Q: The target is a BON domain-containing protein from Plantactinospora, possibly just one domain of it: MHEDQVLADQVVARLVQDERTRLQDIAVEVQNAVAILSGRVDTAELIFVAGGLAWQTIGIADVCNALESCDGDDPAGS

The starting nanobody, numbered sequentially along its chain, is: QVQLVESGGGLVQAGDSLRLACAASGITGTILTMGWFRQAPGKEREYIARILWETGTAYYADSVKGRYTISRDNAKNTAYLQMNSLKPEDTANYYCAAVTVSLRGGVYYLNGYWGQGTQVTVSS

Backbone model:
């Protein structure tokens, strides 16, 4: 069955289409219709934005949002 | 490793045109999009344009619509930004950005990259 892979493709598409998340370093996996997001994004706000985009994907049953933010780091966050 | 190198910036007069190029090297995944941002002194970075790599479909911010054209050359991994009818308000450091994807062990890895920037100065 490739249902989770189709959902992962759709989550990726949403993240790439949104200006706020498209340039962030994000890993995406879907298992049993649960979207799993990990990686480090520039700000804490982007954690919520990315999670929301995953929730908006039709067919996703839950979001495991394991993203972290680089807020407060002197280097650029990616 | 991935590198984005911008070129084509410079000092021009209001009404002039410039063409910027951004060459990508070291790509290990698939390029999904390339685009341009700019940052004027004391201001936040502003989105300008992007191009979907596979289809060539272009998108523009309202501030530059009708004056700027983004294009790409797939064979050279290079995006171009043609800037016409330049105004002093277009003065900024122009940054190229790229989004790549790779699939490894069932996990999609999205990565964003930035160039070092090229300065465009438009005098009145």
């Amino acid at each position: 069955m490739h249902e989770d892979q189709v959902l992962a493709d759709q989550v990726v598409a949403r993240l790439v289409q949104d200006e706020r998340t498209r340039l962030q370093d994000i890993a995406v996996e879907v298992q049993n219709a649960v979207a799993i997001l990990s990686g480090r994004v520039d700000t804490a706000e982007l954690i919520f934005v990315a999670g929301g985009l995953a929730w908006q994907t039709i067919g996703i049953a839950d979001v495991c949002n394991a993203l972290e933010s680089c807020d407060g780091d002197d280097p650029a966050g990616s | 490793q991935v590198q984005l190198v911008e070129s084509g910036g410079g000092l021009v007069q209001a009404g002039d045109s410039l063409r910027l190029a951004c060459a990508a090297s070291g790509i290990t995944g698939t390029i999904l999009t390339m685009g341009w941002f700019r940052q004027a002194p004391g201001k936040e970075r502003e989105y300008i344009a992007r191009i979907l790599w596979e289809t060539g479909t272009a998108y523009y911010a309202d501030s530059v619509k009708g004056r700027y054209t983004i294009s790409r050359d797939n064979a050279k991994n290079t995006a171009y930004l043609q800037m016409n009818s330049l105004k002093p308000e277009d003065t900024a450091n122009y940054y190229c950005a790229a989004v790549t994807v790779s699939l490894r062990g069932g996990v999609y890895y999205l990565n964003g990259y930035w160039g070092q920037g090229t300065q465009v100065t438009v005098s009145s």

A: Every structure and binding outcome here is a computed prediction, with nothing measured in an assay.

Q: The binder's V107, in CDR3, rests against the target's E29. What is the predicted binding consequence of V107T?

A: Decline. It is a large one, and the variant cannot be placed reliably on the target. Threonine is about the size of valine but trades a methyl for a hydroxyl. With no trustworthy contacts to inspect, it is unclear why so small a change matters.

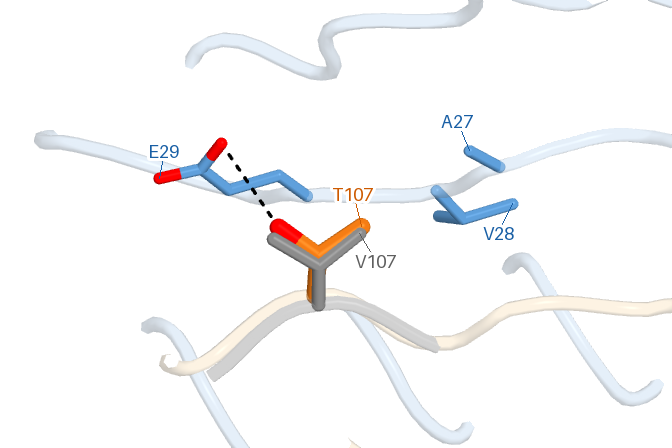
V107T near target residues A27, V28 and E29, with the old side chain in gray, the new one in orange and the target's residues in blue. The close-ups each come from a single predicted structure, whose polar contacts are dashed; the text follows the consensus of the predictions, so the two can differ.

Q: V107N replaces the same valine beside E29. Does this variant gain or lose predicted affinity compared with the reference, meaning the best design so far?

A: It loses a great deal, and its position on the target is again uncertain. Asparagine is polar and lacks the beta branching that suits an extended backbone. That may matter here, since the neighboring binder residue Y108 pairs its backbone with a target strand.

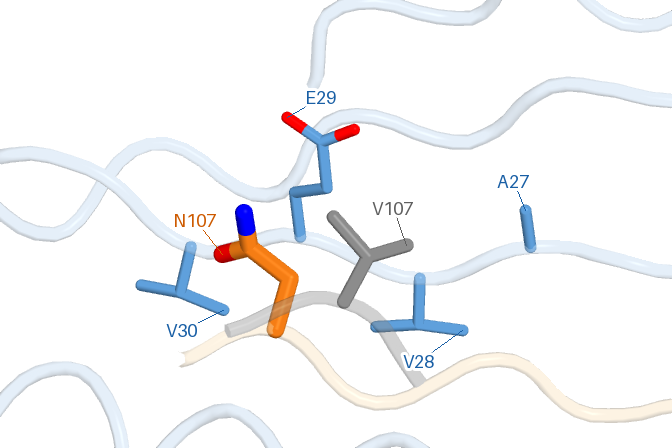
V107N with target residues A27, V28, E29 and V30.

Q: The binder's G106 only grazes V28 and E29. Its Y108 hydrogen bonds to Q5 and D9, lies against A8 and V12, and pairs backbones with V28. Can G106Y/Y108F be regarded as beneficial?

A: No, it is predicted to be highly detrimental, with no dependable binding mode. Phenylalanine lacks the hydroxyl that reaches the target's helix, while tyrosine at 106 adds bulk and restricts a flexible backbone. Either could be responsible.

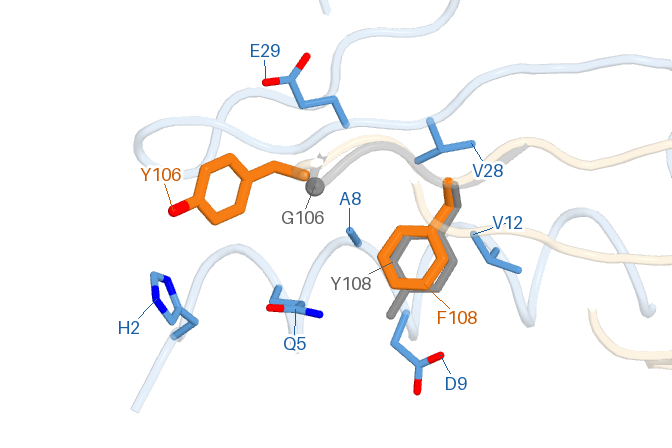
G106Y/Y108F with target residues including Q5, D9, V12, V28 and E29.

Q: The binder's Y109 lies over the target's A27. Is Y109K predicted to bind less well than the reference?

A: Yes, much weaker binding is predicted, and no convincing complex emerges. Lysine might seem suited to an acidic target, but the partner here is a small nonpolar side chain, which a flat ring probably covers better than a flexible, charged chain does.

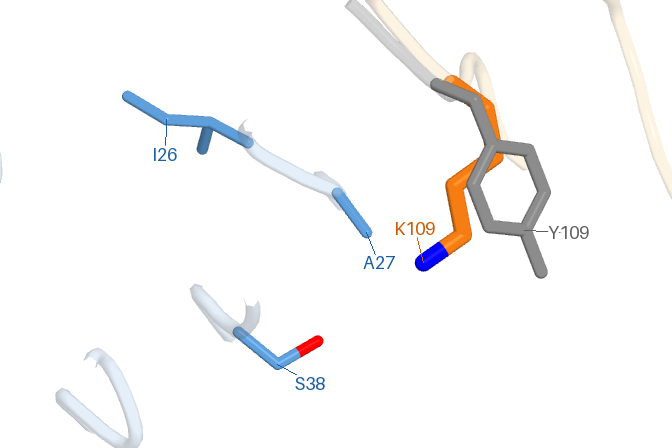
Y109K laid onto the reference's pose, with target residues I26, A27 and S38.

Q: A98, near the start of the binder's CDR3, just brushes the target's L23. Is A98P expected to make a better or a worse binder?

A: A far worse one in the prediction, with no reliable placement. There is little direct contact to lose, so the cause may be structural. Proline removes a backbone NH and could distort the stretch holding the binder's A97 and V99 against L23.

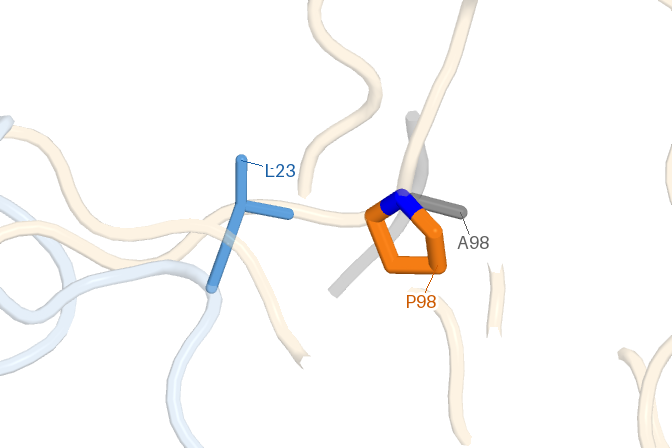
A98P laid onto the reference's pose, with target residue L23.

Q: Y108A/L110F changes the tyrosine that touches Q5, A8, D9 and V12, along with the binder's L110, which nestles against V12, L15 and V16 and pairs backbones with I26. Is that a gain or a loss?

A: A large predicted loss, leaving the binding mode unresolved. Alanine gives up both ring and hydroxyl, and phenylalanine may be too bulky for the leucine's hydrophobic site. The two effects cannot be separated.

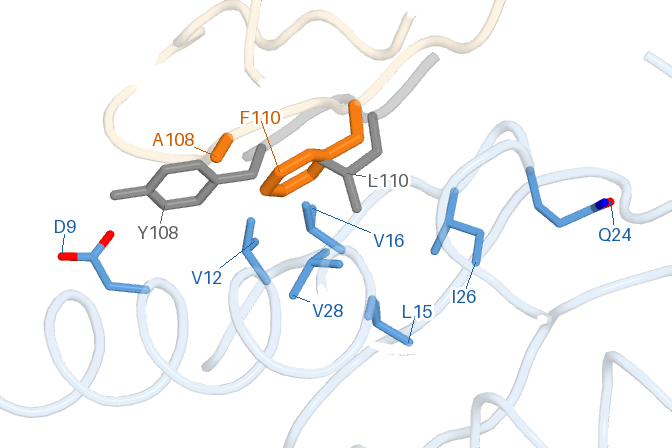
Y108A/L110F laid onto the reference's pose, with target residues including D9, V12, L15, V16 and I26.

Q: A98P/L110V alters the alanine skimming L23 and the leucine against V12, L15 and V16. What is the expected consequence?

A: Decline. It is steep, and the complex is not modelled with confidence. The shorter valine might underfill the site, but A98P does comparable damage alone, so this says little about position 110.

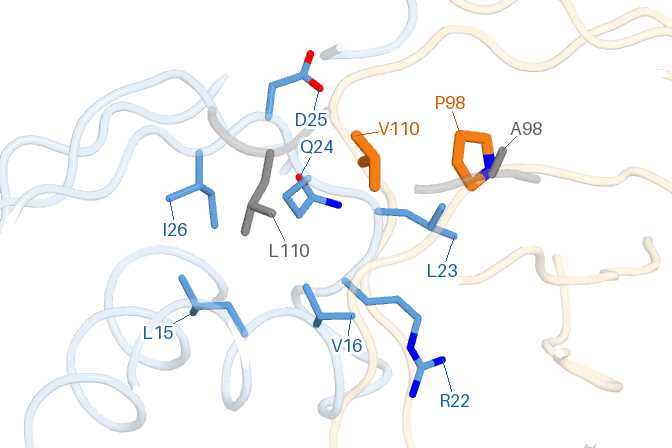
A98P/L110V laid onto the reference's pose, with target residues including L15, V16, L23 and I26.

Q: The binder's N111 hydrogen bonds to the target's D25. Does N111Q gain or lose computed affinity compared with the reference?

A: It loses predicted affinity. Glutamine still touches D25, but the hydrogen bond disappears, as does the contact between the binder's V99 and the target's R22. The amide chemistry is the same, so the extra methylene probably puts it out of register with the aspartate.

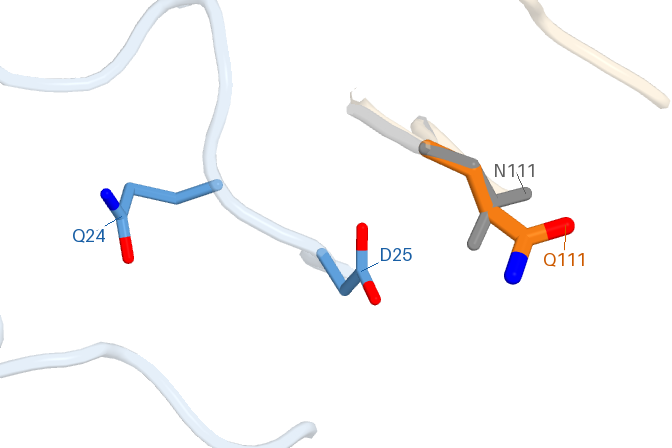
N111Q with target residues Q24 and D25.

Q: The binder's V99 sits against R22 and L23, and its V107 against E29. Can V99L/V107T be regarded as beneficial?

A: No, it is computed to be strongly detrimental, and the variant finds no credible position on the target. V107T alone behaves the same way in this reference, so the leucine cannot be blamed. It simply does not rescue the threonine here.

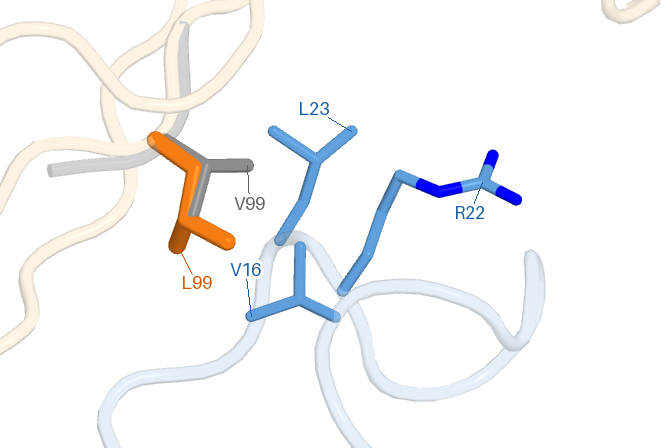
V99L from this variant laid onto the reference's pose, with target residues V16, R22 and L23.

Q: V107T/L110I changes the valine by E29 and the leucine against V12, L15 and V16. Is weaker binding predicted for this variant?

A: No, comparable binding is expected. I110 keeps those hydrophobic contacts and the backbone pairing with I26, while T107 touches A27 and hydrogen bonds to E29. Isoleucine appears to offset the trouble seen with V107T alone, perhaps by favoring an extended backbone, though the contacts do not establish that. The starting design remains the reference.

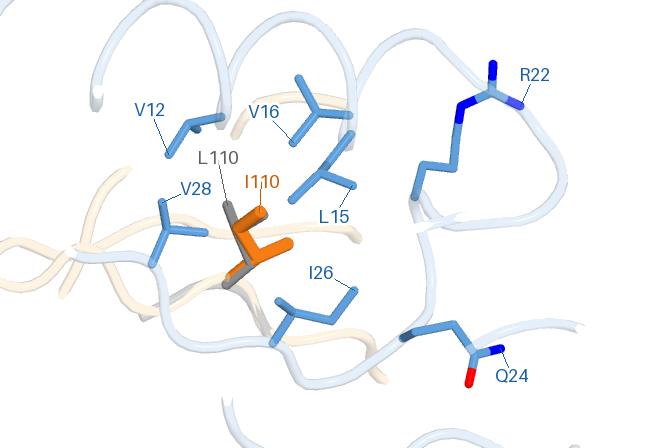
L110I from this variant, with target residues including V12, L15, V16 and I26.

Q: T33, in the binder's CDR1, makes only glancing contact with the target's V16. Is T33E expected to give a better or a worse binder?

A: A better binder, according to the prediction. The glutamate forms a salt bridge with the target's R22. That arginine also lies close to the binder's R50, so a negative charge plausibly both adds an attraction and eases a repulsion. The T33E variant becomes the reference.

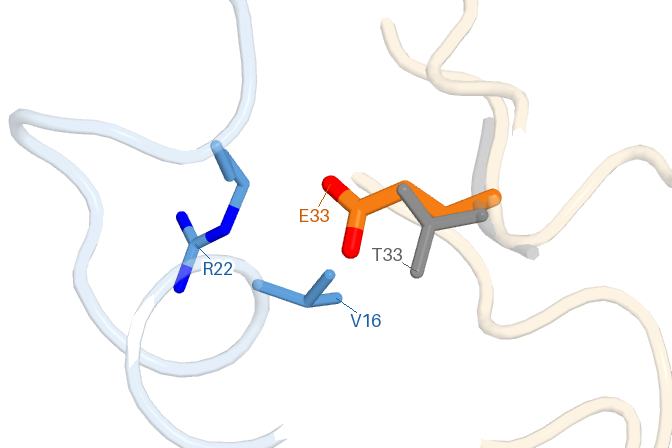
T33E with target residues V16 and R22.

Q: With E33 in place, V107 still rests on the target's E29. Would V107T be a gain or a loss now?

A: Neither one; predicted binding is about the same. T107 touches A27 and hydrogen bonds to E29. The mutation that unsettles the starting design is tolerated here, possibly because the salt bridge helps anchor the complex. It is not carried forward from this variant.

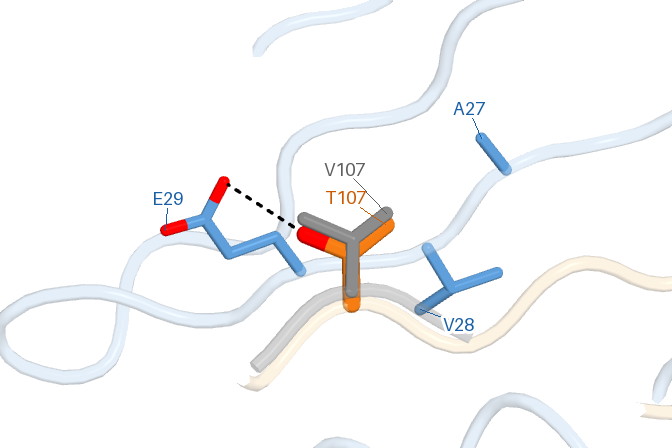
V107T in the E33 background, with target residues A27, V28 and E29.

Q: R50, in the binder's CDR2, lies against the target's R22, bringing two positive charges together. What is the predicted consequence of R50T?

A: Decline. Threonine removes the like charge but hardly reaches R22. The long arginine side chain apparently contributes more than its charge costs, perhaps because arginines can stack and E33 is nearby to compensate. Removing an apparent repulsion can also remove useful contact.

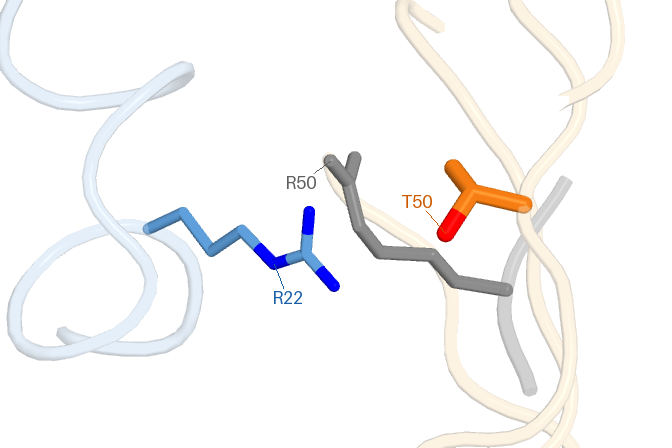
R50T with target residue R22.

Q: In the E33 reference, V99 contacts R22 and L23, and V107 contacts E29. Does V99L/V107T gain or lose modelled affinity here?

A: It gains predicted affinity. L99 keeps both contacts and extends to the target's V16, T107 hydrogen bonds to E29, and E33 settles more closely against R22. Since V107T alone is neutral in this background, the leucine's longer reach probably drives the gain, though it may need the threonine. The same pair fares badly without E33, so context matters. Both mutations join the reference.

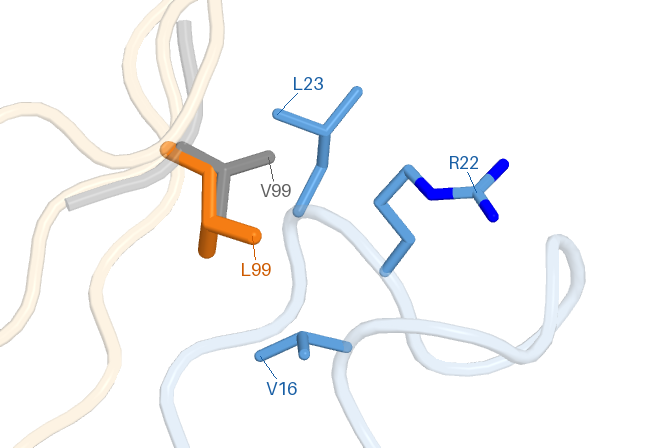
V99L from this variant, with target residues V16, R22 and L23.

Q: The binder's G112 hydrogen bonds through its backbone to the target's D25. Can G112Y be regarded as beneficial?

A: No, it is predicted to be severely detrimental. The tyrosine keeps that bond and touches L23, and T107 picks up A27. However, the binder's F37 and A97 both lose L23, and E33 loses its close packing with R22. The ring seems to intrude where the target's leucine normally sits, displacing established contacts.

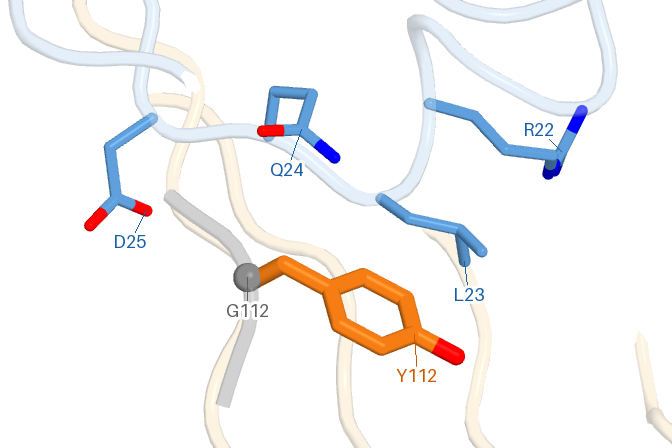
G112Y with target residues R22, L23, Q24 and D25.

Q: In the current reference, Y108 lies against the target's A8, D9 and V12, hydrogen bonds to D9 and pairs backbones with V28. Is Y108L expected to bind less well?

A: Yes, far weaker binding is predicted. Leucine touches the same residues and retains the backbone pairing, and T107 gains contact with A27, but the hydrogen bond to D9 is gone. Hydrophobic contact alone seems insufficient, although the loss of the hydroxyl cannot be separated from the loss of the ring.

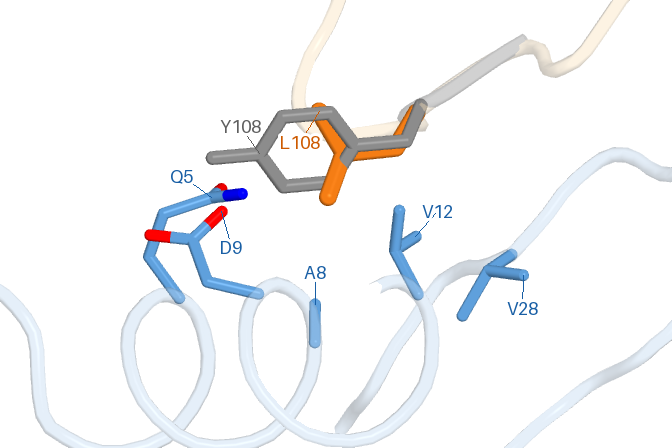
Y108L with target residues Q5, A8, D9, V12 and V28.

Q: The binder's L99 touches the target's V16, R22 and L23. Is L99Y predicted to make a better or a worse binder?

A: A better one, as modelled. Tyrosine contacts the same residues, and the binder's L32 regains a contact with V16 that it has in the starting design. E33 packs less closely against R22 but keeps its salt bridge. A broad ring probably fills this space more fully and suits both the aliphatic side chains and the arginine. Y99 enters the reference.

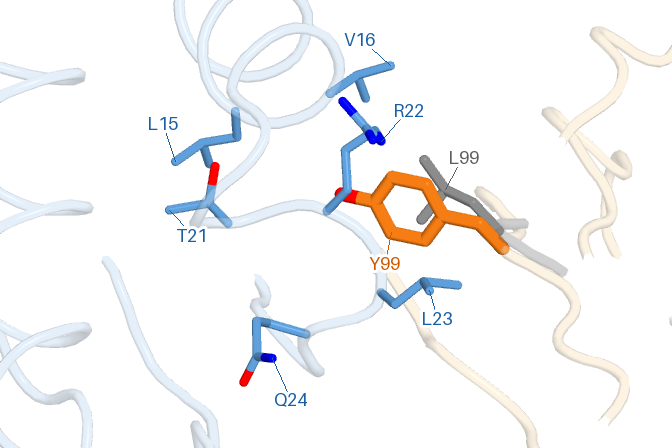
L99Y with target residues including V16, R22, L23 and Q24.

Q: R50 still lies against the like-charged R22, and N111 hydrogen bonds to D25. Would R50Y/N111R be a gain or a loss?

A: A predicted loss. Y50 maintains contact with R22, and R111 touches D25 but forms neither a hydrogen bond nor a salt bridge, despite the opposite charges. Y99 gains contact with the target's Q24, including a hydrogen bond to its backbone, and L110 adds packing with I26, yet these do not compensate. The lost bond at 111 echoes N111Q, but either mutation could be responsible.

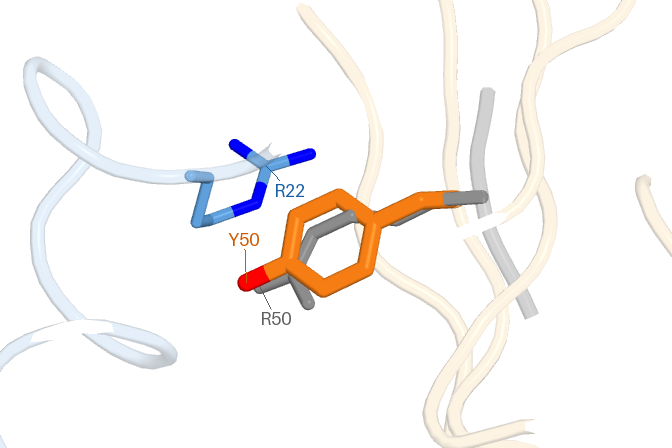
R50Y from this variant, with target residue R22.

Q: Which design is best overall?

A: The one carrying T33E/V99Y/V107T relative to the start. It is predicted to bind far better than the starting nanobody, with a confidently modelled interface. Its sequence is: QVQLVESGGGLVQAGDSLRLACAASGITGTILEMGWFRQAPGKEREYIARILWETGTAYYADSVKGRYTISRDNAKNTAYLQMNSLKPEDTANYYCAAYTVSLRGGTYYLNGYWGQGTQVTVSS

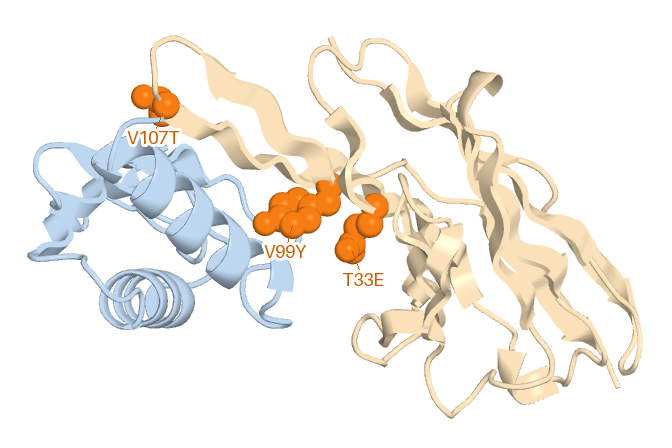
The whole final complex, with the target in pale blue, the binder in pale orange and the side chains that differ from the start as orange spheres.

Q: What does this target want from a binder?

A: The predictions favor a CDR3 that runs along the target's strand, pairing the backbones of binder residues 108 and 110 with V28 and I26. Tyrosine is preferred at 108, where it lies on the helix and bonds to D9, and at 109, over A27. Position 110 suits an aliphatic side chain against V12, L15 and V16: leucine, or isoleucine when accompanied by T107. Position 107 takes valine or, in a supportive background, a threonine that bonds to E29. Asparagine at 111 and glycine at 112 hold the target's D25.

Around the target's R22 and L23, the predictions favor glutamate at binder position 33 for the salt bridge, a large side chain at 99, with tyrosine the best tried, and keeping R50. The binder's F37, A97 and W114 surround L23, while its L32 meets V16.

The predictions argue against proline at 98, bulk at 112, lysine at 109, asparagine at 107, longer side chains at 111, shortening R50 to threonine and replacing Y108. They also caution against judging a mutation in only one background, since the same pair can be harmful in one design and helpful in another.